Fitting a nanobody to a DUF1934 protein

A protein surface that mixes greasy side chains with polar ones poses a chemical problem. A binder gains by shielding the greasy groups from water, but pays for each polar group it buries without a partner. The target here, a DUF1934 domain-containing protein from Bacillota, offered such a mixture across its strands and glycine-rich loops. All structures and binding effects described below were computed, and none was measured.

Target sequence: MAEHVQITVRSTSRFGGQEDQLIFRGTGTLEKLPEGWHLRYEAANEADGSAIVSDVKLETATHRAVVINEADSGGYGLLLDPKTPTATRIDGGDGGSLTLNVVTQEVAWQLSRQGHGFITLAYTLLIGTQPLSVLRVELTLTKEENRT

Starting nanobody, numbered sequentially along the chain: QVQLVETGGGLVQAGGSLRLSCAASGRTFSTYSIAWFRQAPGTEREFVALINILDTPVYADSVKGRFVISRDNDKNMAYLQMNSLKSEDTAIYYCGASRSANVLRALSPRGYDYWGQGTQVTVSS

Structure prediction before any mutation:
Amino acid sequence: MAEHVQITVRSTSRFGGQEDQLIFRGTGTLEKLPEGWHLRYEAANEADGSAIVSDVKLETATHRAVVINEADSGGYGLLLDPKTPTATRIDGGDGGSLTLNVVTQEVAWQLSRQGHGFITLAYTLLIGTQPLSVLRVELTLTKEENRT
Amino acid sequence: QVQLVETGGGLVQAGGSLRLSCAASGRTFSTYSIAWFRQAPGTEREFVALINILDTPVYADSVKGRFVISRDNDKNMAYLQMNSLKSEDTAIYYCGASRSANVLRALSPRGYDYWGQGTQVTVSS
Repeated sequence: MAEHVQITVRSTSRFGGQEDQLIFRGTGTLEKLPEGWHLRYEAANEADGSAIVSDVKLETATHRAVVINEADSGGYGLLLDPKTPTATRIDGGDGGSLTLNVVTQEVAWQLSRQGHGFITLAYTLLIGTQPLSVLRVELTLTKEENRT
Repeated sequence: QVQLVETGGGLVQAGGSLRLSCAASGRTFSTYSIAWFRQAPGTEREFVALINILDTPVYADSVKGRFVISRDNDKNMAYLQMNSLKSEDTAIYYCGASRSANVLRALSPRGYDYWGQGTQVTVSS
């Protein structure tokens, strides 16, 4: 059964010494599955209102995450595997694409079936062997509930 | 709040060189990452190169070693030096500006808030 949750996403990224910190707030659904956890959410950037739609699957046996993001700037998928580098592609259409290597430093979570907890994702993106960006994404979940 | 104009395109023989310029008007050019994208007929815009606000460059594999991106914040200019040109480099080249430091946005055309009108580069055999 999926729980309705409120979500705060704090994302820090660094690219060539330039840091960017984003806070998104929104809502979604958290579901416990036999293989792990499934979070779907929509959230908006507090600073400019730009939106992200995200699908996050956490795998208990492998301790990795599959993240599918759709943002105003485009969509992408990430396989975050702490044990081995992975790759992602940024499609340019017409057969053109840019492949990034992904090195995962951390996939961690503490979640309850009641919709409370946190998820931490830390990873580095590379083009070839060149490090491009170091990212840390922290999601905080609380059960969505009415007040009297 | 940034207006961009590309110049320097033209017809060149394979193996030749061209230097593209991206002139910016408006305030705070130095706070934007600047990128070059290109578009051949029937395709989407393809990432070529970017340079962030700390002068860190990134190149697509197809142009690495042949193209050099640079910027001059005092003149509100960015440049793309294109060497050893090939016929597959034929395209309209666009410069774009973005305030984001998120690299995944910076590598996508959708991550750019401002664009120039483009300049044609044609490489003949």

The starting design met the target through its CDR2 and CDR3 loops. Mutated positions always belong to the binder, and each variant was built on the best design so far.

The first variant was Leu54Phe + Pro57Ser + Arg105His. In CDR2, Leu54 lay against target Gly17 and Gln18, and the Pro57 backbone hydrogen-bonded to target Gln130; in CDR3, Arg105 rested on target Ser73. The predicted interaction kept about the strength of the starting design, which was retained. All these contacts survived, and His105 added a hydrogen bond to Ser73 without evident benefit.

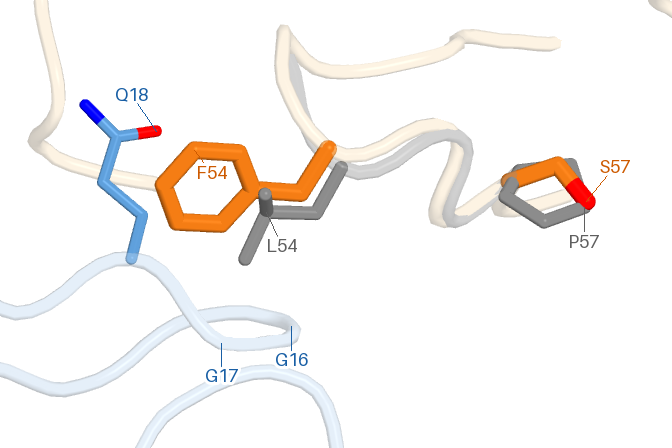
Leu54Phe + Pro57Ser near target Gly16, Gly17 and Gln18, with old side chains in gray, new ones in orange and target residues in blue. These views use one predicted model apiece and draw its polar contacts as dashes; the text counts only contacts that most of the models share.

Asn102Phe changed a CDR3 residue that had no steady contact with the target. The prediction was that it strengthened binding, and it was carried forward. The ring settled against target Ser11, Thr12, Ser13, Asp20, Leu22 and Leu135. The binder shifted, losing CDR2 hydrogen bonds while framework Glu46 and Phe47 reached the target loop around Gly92 to Gly95. Probably the ring covered strand surface that the small, polar asparagine had left unused.

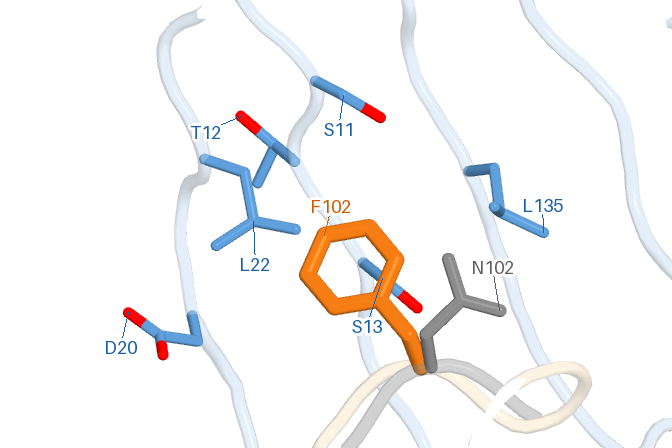
Asn102Phe among target Ser11, Thr12, Ser13, Asp20, Leu22 and Leu135.

Ala106Asn + Arg110Ser altered two CDR3 positions. Ala106 grazed target Phe15, and Arg110 now leaned on target Asp72. In the model this variant performed better than the best design so far, and both mutations were kept. Yet Asn106 made no steady contact, and Ser110 only brushed target Ser73. Contacts were traded elsewhere, with framework Asp61 reaching target Ser97, but the mutated residues' own contacts did not explain the gain.

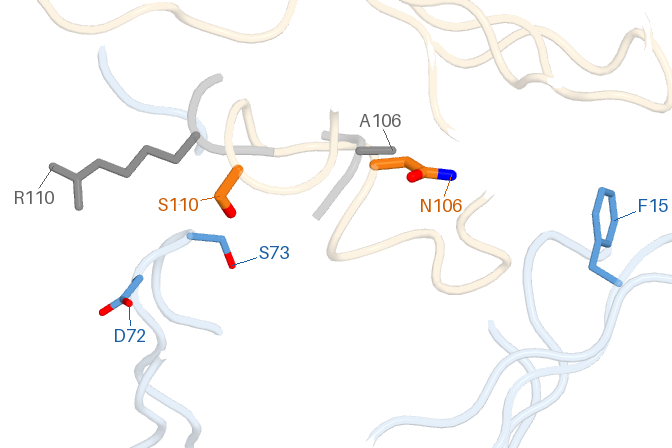
Arg110Ser + Ala106Asn with target Phe15, Asp72 and Ser73.

Leu104Trp + Arg105Gly came next. Leu104 sat in a hydrophobic patch of target Tyr76, Ile90 and Leu125, and Arg105 lay along target Leu22. Checked in silico, the pair looked like a large downgrade and was dropped. The binder could not be placed reliably. Tryptophan may have been too bulky, or glycine may have loosened the loop; the two effects could not be separated.

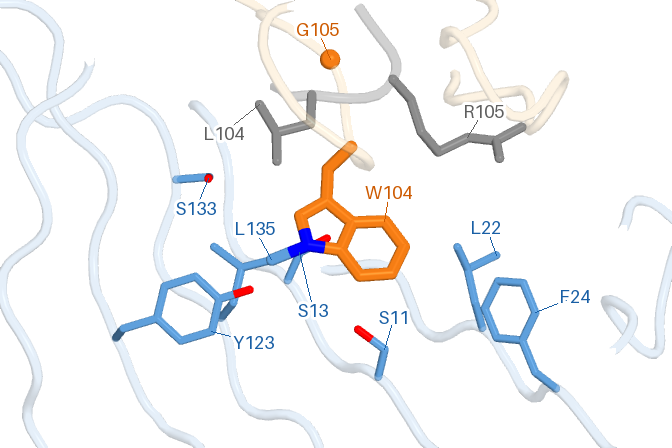
Leu104Trp + Arg105Gly with nearby target residues including Leu22, Phe24, Tyr123 and Leu135.

Thr56Pro + Leu104Ala replaced the same leucine, along with a CDR2 threonine that touched target Gln130 and Leu132. With these mutations the binder was predicted to hold the target far less firmly, and they were discarded. Again no dependable arrangement emerged. Alanine would leave much of the hydrophobic patch uncovered, although proline, which restricts the backbone, could also have distorted CDR2.

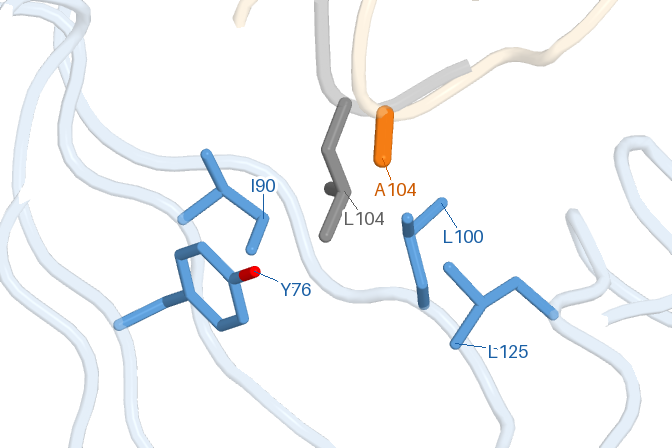
Leu104Ala, laid onto the earlier design's pose, with target Tyr76, Ile90, Leu100 and Leu125.

Ser33Asn + Leu54Glu + Leu104Phe involved all three CDRs. Ser33 had no steady partner, Leu54 touched target Phe15 and Gly16, and Leu104 still occupied its patch. The computed interaction gained strength, making this the best design so far. Asn33 met target Phe15 and hydrogen-bonded to target Gln18, Glu54 hydrogen-bonded to the backbone of target Gly17, and Phe104 kept the leucine's partners. Polar groups finding partners and a ring filling greasy space were both plausible benefits, but no mutation could be credited alone.

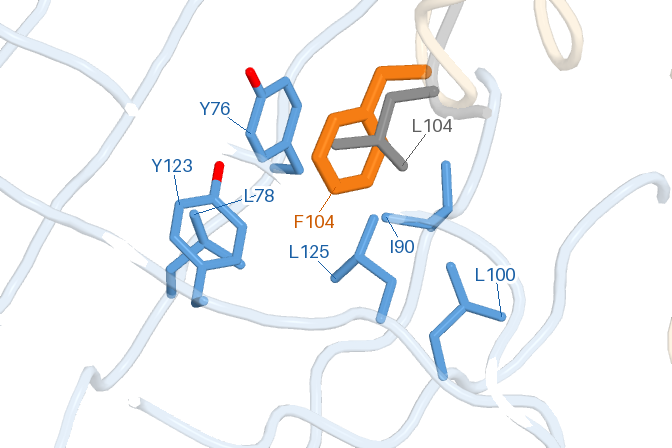
Leu104Phe beside target Tyr76, Leu78, Ile90, Leu100, Tyr123 and Leu125.

Asn52Asp put a charge on a CDR2 residue that rested against target Phe15. Binding was expected to weaken, so asparagine stayed. Asp52 touched target Gly16 instead of the ring. Because the two side chains are nearly the same size, the likely cause was the cost of holding a carboxylate beside a nonpolar surface.

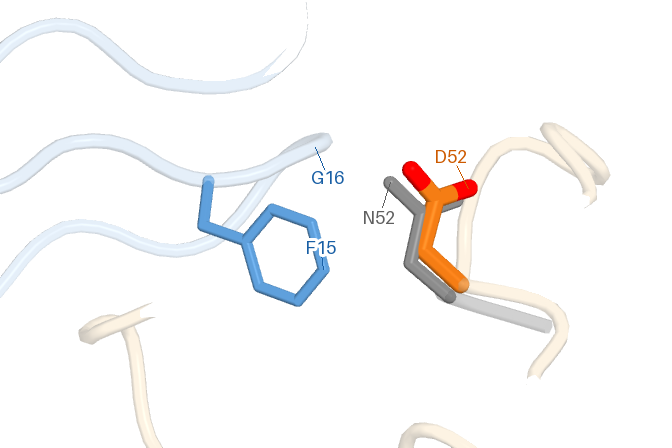
Asn52Asp next to target Phe15 and Gly16.

Glu54His + Phe104Glu replaced the residue bonded to target Gly17 and the ring on target Tyr76, Ile90 and Leu125. Against the target, this variant was modelled to perform far worse than the best design so far, and it was set aside. His54 lacked the hydrogen bond, and Glu104 retained only Tyr76. An unpaired charge in a greasy patch was the likelier problem, though histidine may have contributed.

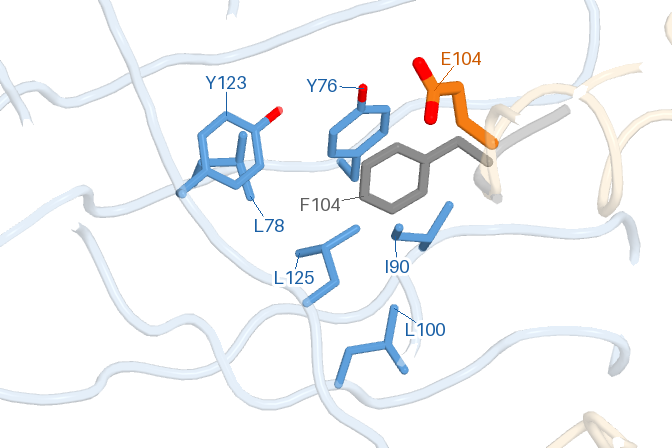
Phe104Glu with target Tyr76, Leu78, Ile90, Leu100, Tyr123 and Leu125.

In Thr56Val + Ala101Phe, the original threonine only skimmed target Gln130 and Leu132. The CDR3 alanine lay against target Gln18, Glu19 and Asp20, with its backbone hydrogen-bonded to target Ser13. The calculation suggested a downgrade, and neither mutation was kept. Both new side chains touched target Phe15, and the backbone bond from position 101 moved to Asp20, while Asn33 lost its bond to Gln18. The added bulk may have disturbed a close polar fit.

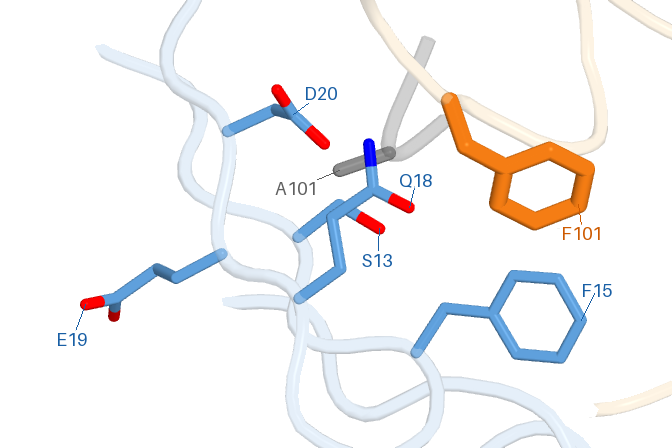
Ala101Phe near target Ser13, Phe15, Gln18, Glu19 and Asp20.

Ser110Trp enlarged a residue at the fringe of target Asp72 and Ser73. The binder's predicted hold became far less firm, so serine remained. Tryptophan made the same faint contacts, which left the loss unexplained. One possibility was that its bulk altered the shape of CDR3.

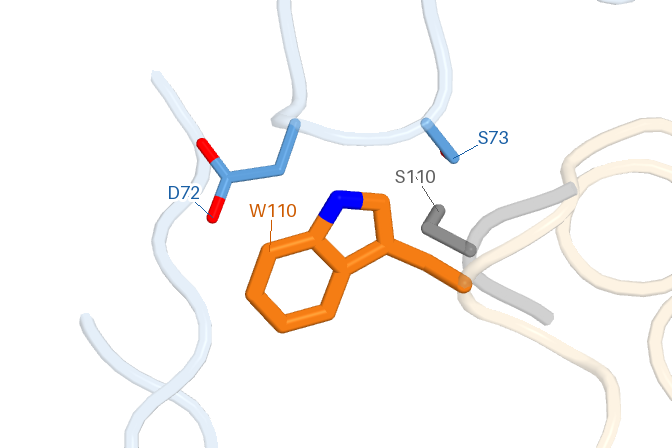
Ser110Trp beside target Asp72 and Ser73.

Asn33Gln + Ser110Thr added a carbon to each side chain. Asn33 touched target Phe15 and bonded to target Gln18, while Ser110 remained peripheral. The modelled interaction lost strength against the best design so far, and the pair was rejected. Gln33 kept Phe15 but lost the hydrogen bond, whereas Thr110 contacted the target much as serine had. The longer amide probably missed its partner, though a cost from threonine could not be excluded.

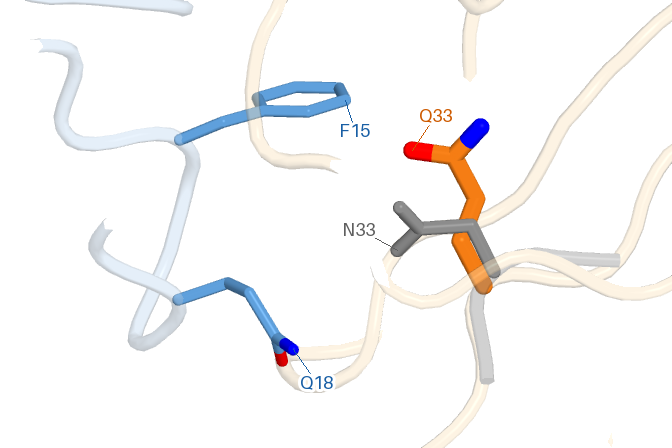
Asn33Gln with target Phe15 and Gln18.

Val103Gln + Ser108Glu changed a CDR3 valine that lay on target Phe15 and Leu132, and a serine bonded to the backbone of target Ser73. The forecast was much weaker binding, and the variant was abandoned. The binder shifted, Gln103 turned to target Ser13, Leu135 and Asp20, and Glu108 touched Ser73 without the bond. A new hydrogen bond from Gln103 to Asp20 apparently could not repay these losses.

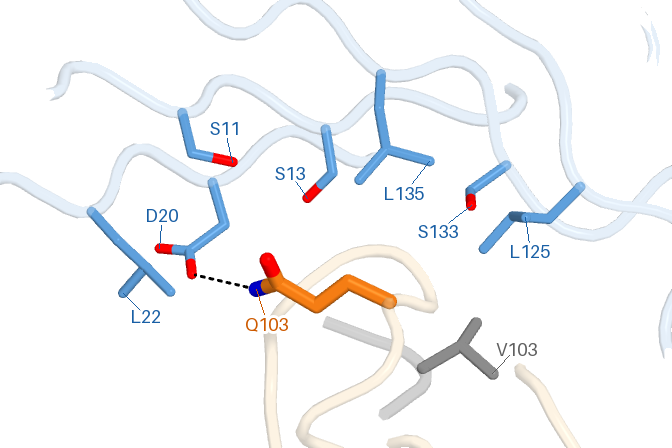
Val103Gln among target residues including Ser13, Asp20, Leu22 and Leu135.

Pro57Gln altered a CDR2 residue that by now just grazed target Ile127. Its computed performance was on par with the best design so far, which stayed unchanged. Gln57 found no steady partner. Together with the earlier serine, this suggested that the side chain here mattered little.

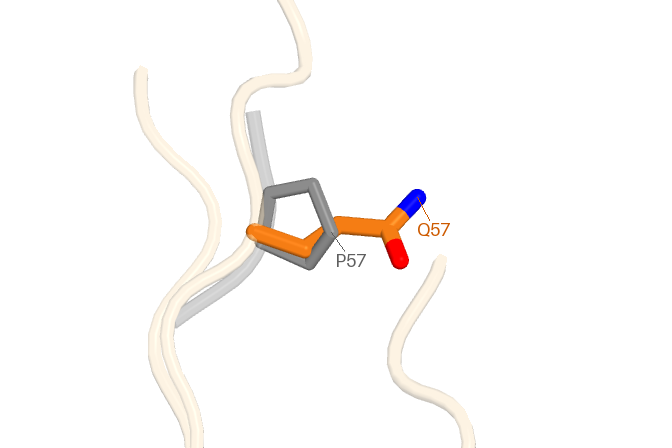
Pro57Gln, with no target residue close enough to be drawn.

Ser100Arg + Asn106Leu changed two CDR3 residues with only glancing contacts, both to target Phe15 and the serine also to target Gln18. In silico this looked like an upgrade, and both were adopted. Arg100 formed a salt bridge with target Asp20, and Leu106 settled onto Phe15. Each matched its neighbour's chemistry, positive charge to negative and hydrocarbon to ring, so either or both could have helped.

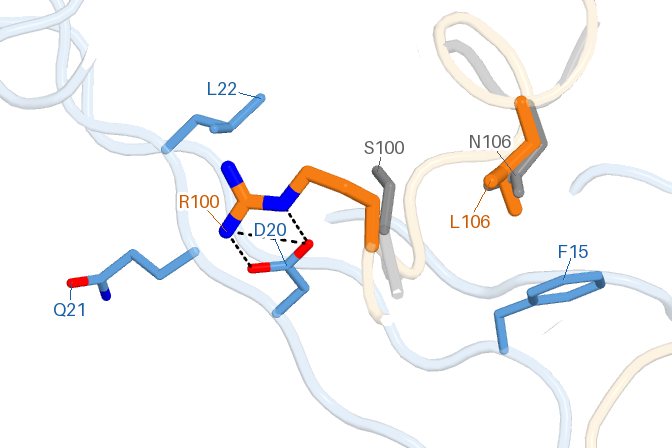
Ser100Arg + Asn106Leu with target Phe15, Asp20, Gln21 and Leu22.

Asn52Tyr + Phe104Leu + Leu106Asn replaced two residues on target Phe15 and the ring that contacted target Tyr76, Ile90, Leu125 and Leu135. With them, the binder was predicted to grip far less firmly, and they were not kept. No trustworthy placement was found. Leu104 and Asn106 had coexisted in an earlier best design, which cast suspicion on tyrosine crowding Phe15, but the two reversions may also have cost hydrophobic contact.

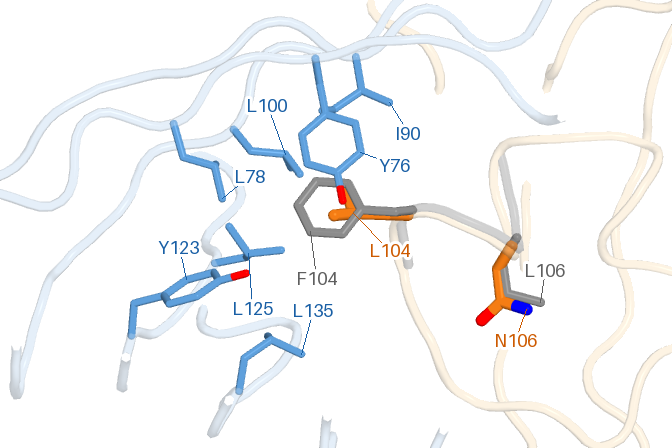
Phe104Leu + Leu106Asn with target residues including Tyr76, Ile90, Leu125 and Leu135.

The best design overall was therefore the one completed by Ser100Arg + Asn106Leu. Relative to the start it carried Ser33Asn + Leu54Glu + Ser100Arg + Asn102Phe + Leu104Phe + Ala106Leu + Arg110Ser. It was predicted to bind far better, with a confidently modelled interface.

Final sequence: QVQLVETGGGLVQAGGSLRLSCAASGRTFSTYNIAWFRQAPGTEREFVALINIEDTPVYADSVKGRFVISRDNDKNMAYLQMNSLKSEDTAIYYCGASRRAFVFRLLSPSGYDYWGQGTQVTVSS

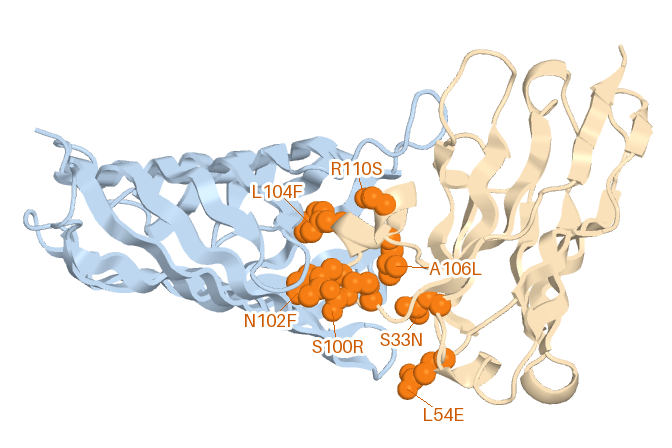
The whole final complex, with the target in pale blue, the binder in pale orange and side chains that differ from the start as orange spheres.

For this target, the predictions favored a hydrophobic CDR3 core. Phe102, the only gain isolated by a single mutation, covered the strands around target Ser13, Leu22 and Leu135. Position 104 appeared to need a phenylalanine or leucine against target Tyr76, Ile90 and Leu125. Val103 and Leu106 helped enclose target Phe15, and Leu107 met target Ile90 and Leu98. Around that core, the favored polar residues were Arg100 facing target Asp20, a short amide at 33 reaching target Gln18, and neutral Asn52 beside Phe15. Framework Glu46, Phe47 and Asp61 extended the interface along target Gly92 to Thr99.

The predictions argued most directly against aspartate at 52 and tryptophan at 110, where serine served well. From combined mutations, and so with less certainty, they also disfavored a tiny, oversized or charged residue at 104, a polar one at 103, and added bulk at 33, 52 or 101.